Antibody variants against a Kangiella CASTOR ACT domain-containing protein

A lysine on one strand of the target, a CASTOR ACT domain-containing protein from Kangiella, lay among acidic side chains of the starting antibody Fv. The site around it took in other strands, a helix and nearby loops. Every structure and binding effect described here was computed, not measured.

Target sequence: MDKKPHLKLLDAQFDVHRLLSMTDLEDLQGSWFLSSTDEELSLVCEAINRDLLKDTVQKSELGWRAIKVAGPLDFNLTGIIAGISQVLAEAEIPIFVVSTFDTDYVLVKERKLAEALVVLKKAGYVFV

Starting design: VH: QVQLVQSGAEVKKPGASVKVSCKASGYTFIKSSINWVRQAPGQGLEWMGWIHIPKGKTDYAQKVQGRVTMTADTSTSTAYMDLRSLRSDDTAVYYCARFSYDDTSPDGYVWGQGTTVTVSS VL: DIVMTQTPLSLSVTPGQPASISCKSSQSLLNRFGSNYLYWYLQKPGQPPQLLIYEGSYRLSGVPDRFSGSGSGTDFTLKISRVEAEDVGIYYCMQDYNDRLTFGQGTKVEIK

Predicted structure:
């Protein structure tokens, strides 16, 4: 039995931002993820929000694509993100990972996407 | 077109204060940040600090901490840098600058024309 | 404080010849995503600084392709393949890794 989850490449392009404040978040369109800690506000959102966010972000890393871990997920499985991350790290592809209640998303820069897909497929991941 | 227009040259005596203005146009001032950089005659660029307009949050270079206040007036789209207790080594051209890290055109990296402040007895 | 060291501090170049400016930072400017927070400015006489190269190696729109930036981490280089009269001025590297900007000392480039 192959223990690898299926992967799905999302159509949208994403950006990663560091924010100074939480103003403007009410108007975000599409998918977004917010991490709020004592040290930072980090926003991952679809690139369609660039005009809304222009001039308000502290720093940005633009142009990411999201690879979603597609079901089924087994609560007893460990190492899902570790496996994906290992393959991409061996290819020297920087990643940004977002884990949610139901699943994980692995972001890679658009310029590295073709290489990322090749190495993940060679490692046995199936894209749906 | 993004533009920063600064107030005119100032001549001050030691111990006085100076307030330099920086009027912005061509972008959303009230959601942005402004950096202040100075350059003494014949010398390099020296960062003084920044202000984040929405919350008034500031961060200042150690060398001017305690003597500088950066503010903004959103109704006039104008940033201000107030430097107190002036010394002769504060003689410099003072620049305001706007850096938009999500804009790779020249409009993303704009400097004001500079304001010459001369401190002499 | 991240210290930025430029070499040389002055260059005199025959027109049409190459020029190379080195910038070294006291700590790495490479973030976890592979971006270098290193910027090259040119300040022409009597003008404010203008950005040439962002993130170590990317030319700002409108900058001639005779300007190129290279390097990563702590060591960066600006190259001008054929210096022209309009390239005269003082070149600065700047870091924005920690939001507290620091600049190199500047490199004055002159013709002849």
């Amino acid at each position: 039995m192959d223990k690898k989850p299926h992967l799905k490449l999302l159509d949208a392009q994403f950006d990663v931002h560091r924010l100074l404040s939480m103003t403007d978040l009410e108007d975000l369109q599409g998918s977004w993820f917010l991490s709020s800690t004592d040290e930072e506000l980090s926003l991952v959102c679809e690139a369609i929000n660039r005009d809304l966010l222009k001039d308000t972000v502290q720093k940005s890393e633009l142009g990411w694509r999201a690879i979603k871990v597609a079901g089924p997920l087994d609560f007893n499985l460990t190492g899902i993100i570790a496996g994906i991350s290992q393959v991409l790290a061996e290819a020297e592809i920087p990643i940004f990972v977002v884990s949610t209640f139901d699943t994980d998303y692995v972001l890679v820069k658009e310029r590295k996407l073709a290489e990322a897909l090749v190495v993940l497929k060679k490692a046995g991941y199936v894209f749906v | 077109q993004v533009q920063l227009v600064q107030s005119g040259a100032e001549v001050k005596k030691p111990g006085a204060s100076v307030k330099v203005s920086c009027k912005a146009s061509g972008y959303t001032f009230i959601k942005s940040s402004i950096n202040w950089v100075r350059q003494a005659p014949g010398q390099g660029l020296e960062w003084m600090g920044w202000i984040h307009i929405p919350k008034g949050k500031t961060d200042y270079a150690q060398k001017v901490q305690g003597r500088v206040t950066m503010t903004a007036d959103t109704s006039t789209s104008t940033a201000y840098m107030d430097l107190r207790s002036l010394r002769s080594d504060d003689t410099a051209v003072y620049y305001c600058a706007r850096f938009s890290y999500d804009d790779t055109s020249p409009d993303g990296y704009v400097w004001g024309q500079g304001t010459t402040v001369t401190v002499s007895s | 404080d991240i210290v930025m060291t430029q070499t040389p501090l002055s260059l005199s170049v025959t027109p049409g010849q190459p020029a190379s400016i080195s910038c070294k930072s006291s700590q790495s400017l490479l973030n976890r995503f592979g971006s270098n927070y290193l910027y090259w400015y040119l300040q022409k006489p009597g003008q404010p600084p203008q950005l040439l190269i962002y993130e170590g190696s990317y030319r700002l729109s409108g900058v001639p392709d005779r300007f190129s930036g290279s390097g990563s981490g702590t060591d960066f280089t600006l190259k001008i393949s054929r210096v022209e009269a309009e390239d005269v001025g003082i070149y600065y590297c700047m870091q924005d890794y920690n939001d507290r900007l620091t600049f190199g000392q500047g490199t004055k480039v002159e013709i002849k």

Binder residues are marked HC (heavy chain) or LC (light chain), and unmarked residues belong to the target. Numbering is sequential along each chain.

The first mutant carried LC D99W in CDR-L3, and its predicted binding trailed that of the starting design. The aspartate had formed salt bridges with the target's strand residues R18 and K59. The mutant could not be placed reliably on the target, but a bulky, neutral tryptophan would presumably forfeit both charge pairs.

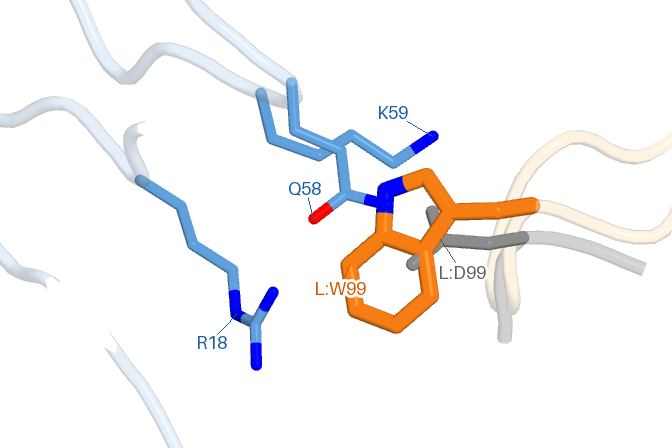
LC D99W with target R18, Q58 and K59, showing the old side chain in gray, the new one in orange and target residues in blue. Throughout, dashed lines are the polar contacts of just the one model drawn; the text goes by what most predictions agree on, which may be fewer bonds.

HC Y101G in CDR-H3, combined with LC D96S in CDR-L3, was predicted to impair binding. HC Y101 had only grazed Q58, while LC D96 had held K59 through a salt bridge and a backbone hydrogen bond. No dependable complex emerged. The lost charge or a floppier CDR-H3 could have been responsible, but neither replacement was tried alone.

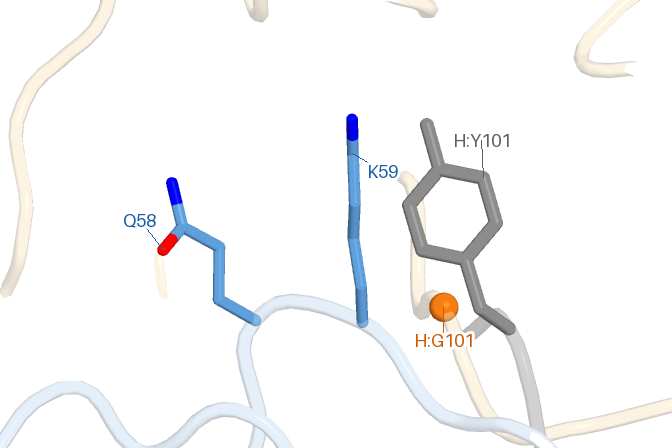
HC Y101G with target Q58 and K59.

The mutant pairing HC K55S in CDR-H2 with LC F33N in CDR-L1 showed greatly reduced binding in the model. HC K55 had made no steady contact, whereas LC F33 had rested against E61, W64 and F96. Exchanging that ring for a small polar amide seemed the likelier cause, although the two effects were not separated and the new binding arrangement was uncertain.

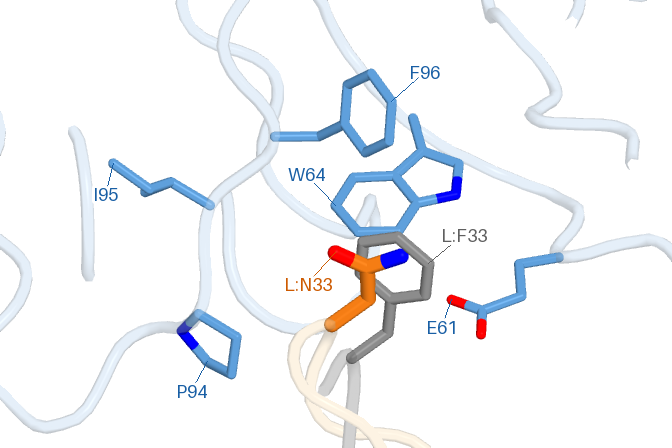
LC F33N with target E61, W64, P94, I95 and F96.

LC F33V alone rendered the modelled binder less sticky toward the target. Its position on the target was again unresolved. Valine kept the hydrophobic character, so the patch around W64 and F96 appeared to need the reach or flat aromatic face of phenylalanine as well.

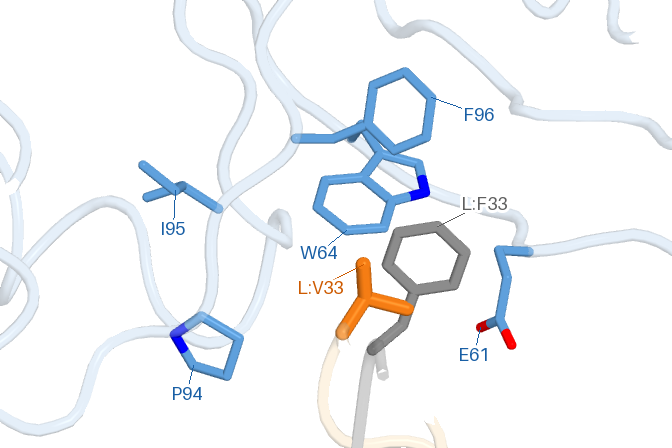
LC F33V with target E61, W64, P94, I95 and F96.

Predicted binding after HC D102E, in CDR-H3, remained comparable to that of the starting design. The aspartate had skimmed R50, L53, K54, D55, V57, S60 and L62, and the longer glutamate settled against K54 and V57. Elsewhere, HC T28 met D55 and HC S100 gained a hydrogen bond to the K54 backbone. These additions brought no clear benefit, and the replacement was not kept.

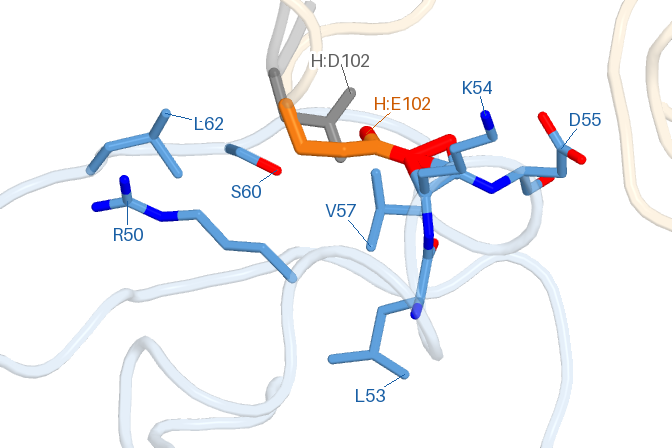
HC D102E with target R50, L53, K54, D55, V57, S60 and L62.

In silico, the HC H52N mutant's affinity improved over the starting design. The CDR-H2 histidine had leaned on L20 in a target loop. Asparagine preserved that contact and added a hydrogen bond to the L20 backbone, suggesting that its compact amide fitted the loop better. HC T28 also gained a hydrogen bond and packing with D55, and HC K31 came against the same residue. This became the best design so far.

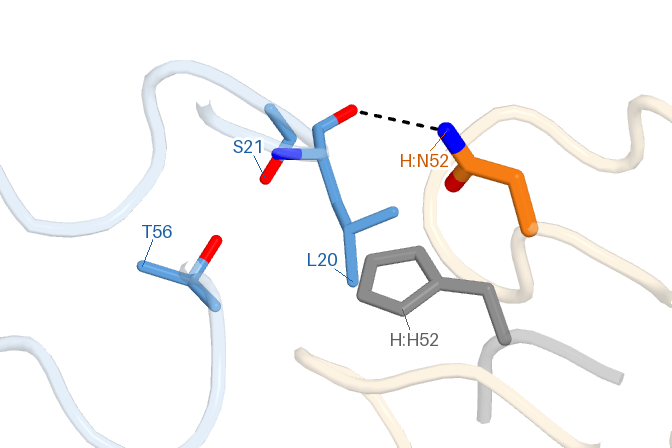
HC H52N with target L20, S21 and T56.

With HC S32E added in CDR-H1, computed binding fell far behind that of the best design so far. The serine had been hydrogen bonded to the backbone of D55. The mutant gave no trustworthy structure, but glutamate was plausibly too long for that space and would have brought a negative charge toward an acidic residue.

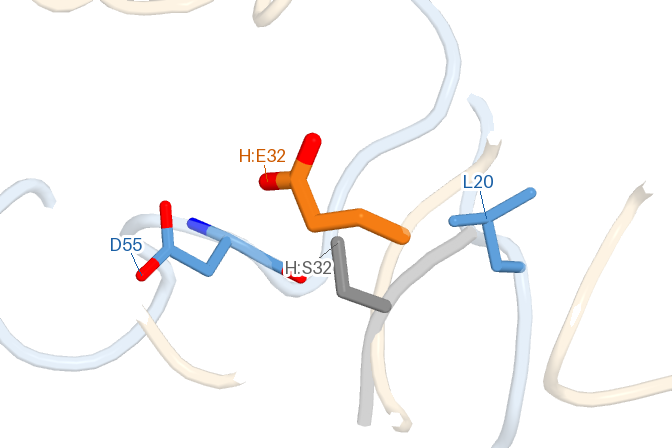
HC S32E with target L20 and D55.

HC D102V probably improved binding, according to the calculation. In this background the aspartate had only brushed K54, whereas valine nestled against R50, K54 and V57. A nonpolar side chain likely suited V57 and the hydrocarbon stems of the two basic helix residues, without the cost of stripping water from a charge. Elsewhere, HC K55 reached S21, HC K31 left D55, and LC E55 came near the like-charged E61. The replacement was carried forward with HC H52N.

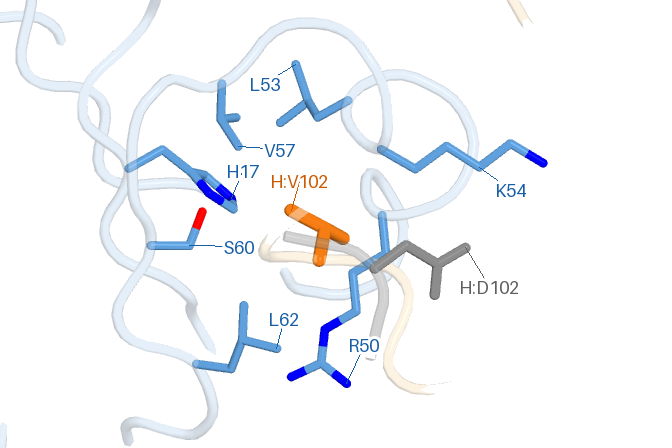
HC D102V with target H17, R50, L53, K54, V57, S60 and L62.

The HC K31R mutant showed essentially unchanged predicted binding. Like lysine, arginine at this CDR-H1 position lay against D24 and T56 and formed a salt bridge with D24. Either long, positive side chain seemed to serve, and lysine stayed.

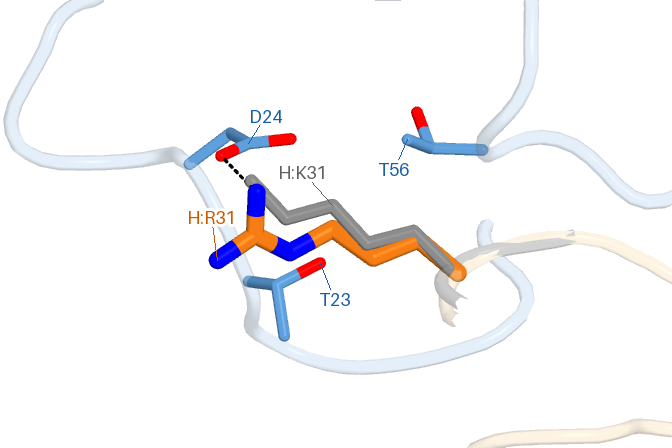
HC K31R with target T23, D24 and T56.

Together, HC K31S and HC V102D left the binder far less sticky toward the target in the model. Serine gave up the D24 salt bridge and the packing on D24 and T56, making a backbone hydrogen bond to T56 instead. The restored aspartate still met K54 and V57 and hydrogen bonded to S60, but lost R50. LC E55 was no longer close to E61. The earlier single replacement at HC 102 implicated the aspartate, while the serine's share was not isolated.

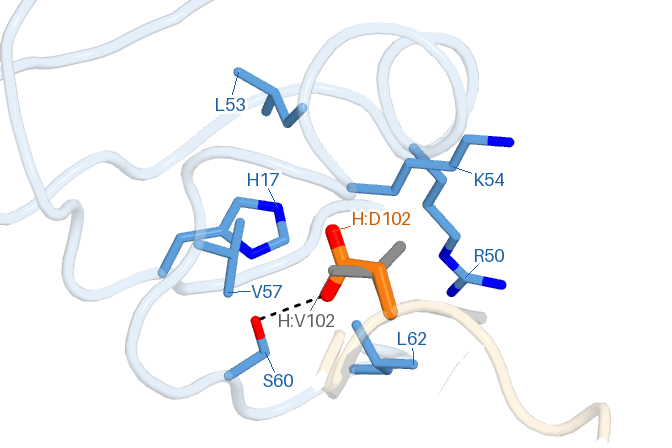
HC V102D with target H17, R50, L53, K54, V57, S60 and L62.

After LC N31Y in CDR-L1, expected binding stayed about level with the best design so far. Asparagine had hydrogen bonded to E61, which tyrosine scarcely reached. That bond therefore appeared dispensable, though the replacement was not adopted.

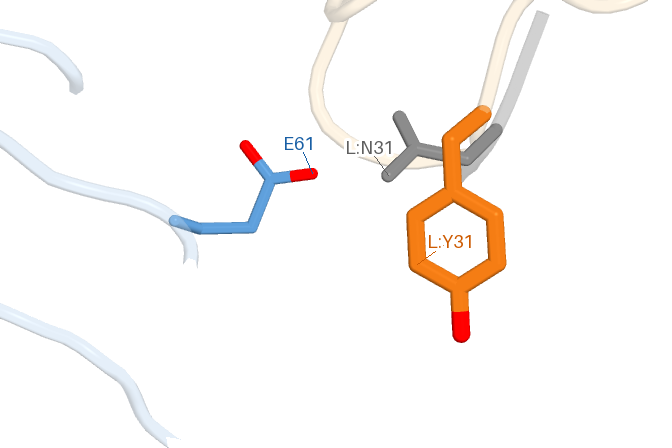
LC N31Y with target E61.

The computed affinity of the HC V102N mutant declined relative to the best design so far. Asparagine contacted K54, V57 and L62, and traded valine's packing against R50 for a hydrogen bond to that residue's backbone. HC K31 regained D55, while HC K55 lost S21. Since even a neutral amide fell short, valine's advantage probably lay in its nonpolar surface as well as its lack of charge.

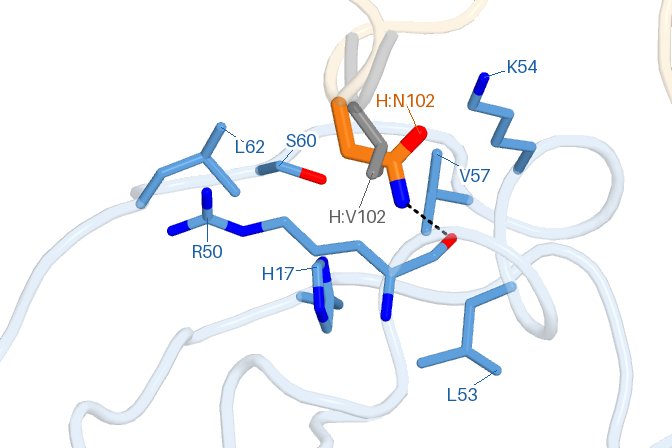
HC V102N with target H17, R50, L53, K54, V57, S60 and L62.

Predicted binding by the HC R98E mutant trailed that of the best design so far. The CDR-H3 arginine had formed a salt bridge with D55. Glutamate still touched D55 but put two negative charges side by side, and HC T28 lost its hydrogen bond and packing there. Turning attraction into repulsion was the likely cause.

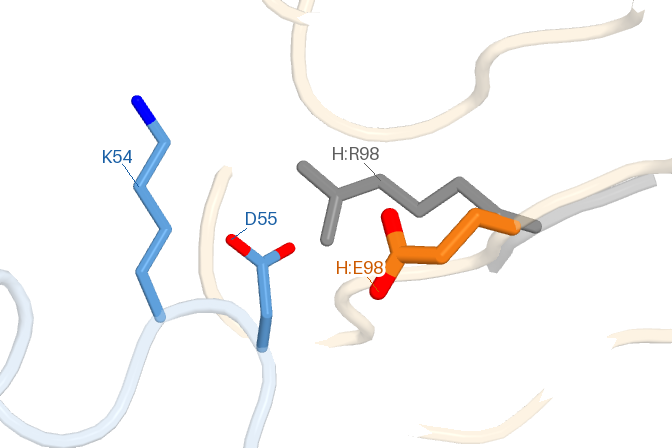
HC R98E with target K54 and D55.

HC K55Q in CDR-H2, together with LC Y37D in CDR-L1, was predicted to improve binding. The lysine had rested on S21, whereas glutamine made only glancing contact with L20 and S21. The tyrosine had lain against K59 and E61 and hydrogen bonded to E61; aspartate lost these contacts and set a like charge near E61. The contacts did not explain the gain, and neither replacement could be credited alone. Both were kept.

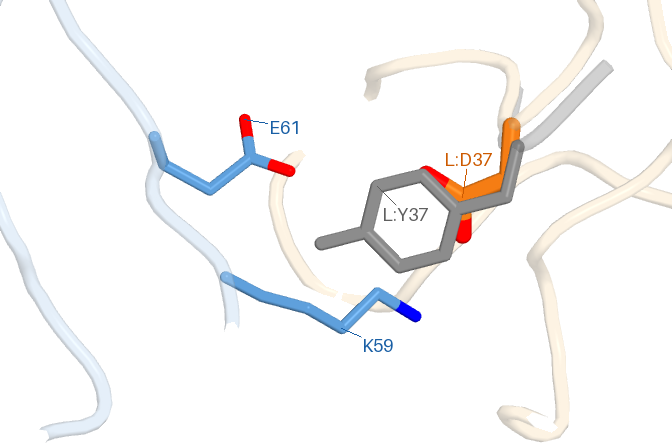
LC Y37D with target K59 and E61.

The best design overall carried HC H52N, HC K55Q, HC D102V and LC Y37D. Its interface was modelled with confidence, and its predicted binding was far better than that of the starting design.

Final design: VH: QVQLVQSGAEVKKPGASVKVSCKASGYTFIKSSINWVRQAPGQGLEWMGWINIPQGKTDYAQKVQGRVTMTADTSTSTAYMDLRSLRSDDTAVYYCARFSYVDTSPDGYVWGQGTTVTVSS VL: DIVMTQTPLSLSVTPGQPASISCKSSQSLLNRFGSNDLYWYLQKPGQPPQLLIYEGSYRLSGVPDRFSGSGSGTDFTLKISRVEAEDVGIYYCMQDYNDRLTFGQGTKVEIK

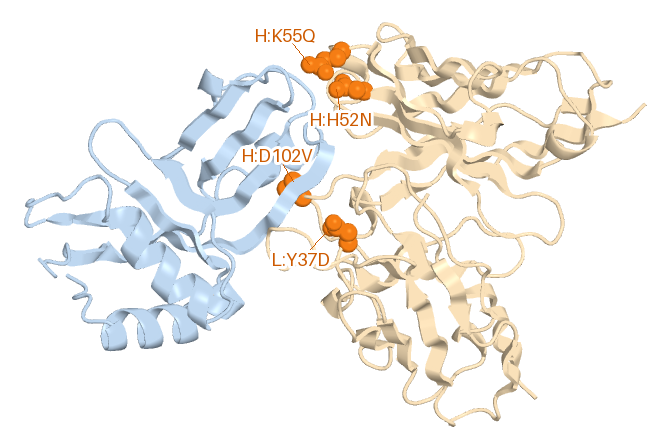
The whole final complex, with the target in pale blue, the binder in pale orange and the side chains that differ from the start as orange spheres.

Overall, the predictions favored matching charges at several points: an acid at LC 99 for R18 and K59, and arginine at HC 98 for D55. They also supported an acid at LC 96 for K59 and lysine or arginine at HC 31 for D24, although those charges were removed only in double mutants. Elsewhere they favored an aromatic ring at LC 33 against W64 and F96, a compact nonpolar side chain at HC 102 against R50, K54 and V57, and small polar residues able to bond to the target backbone, namely asparagine at HC 52 and serine at HC 32. Individual hydrogen bonds to E61 seemed less important, and HC Q55 and LC D37 were supported only as a pair. The predictions argued against glutamate near D55 at HC 32 or HC 98, tryptophan at LC 99, smaller side chains at LC 33, and polar or acidic ones at HC 102.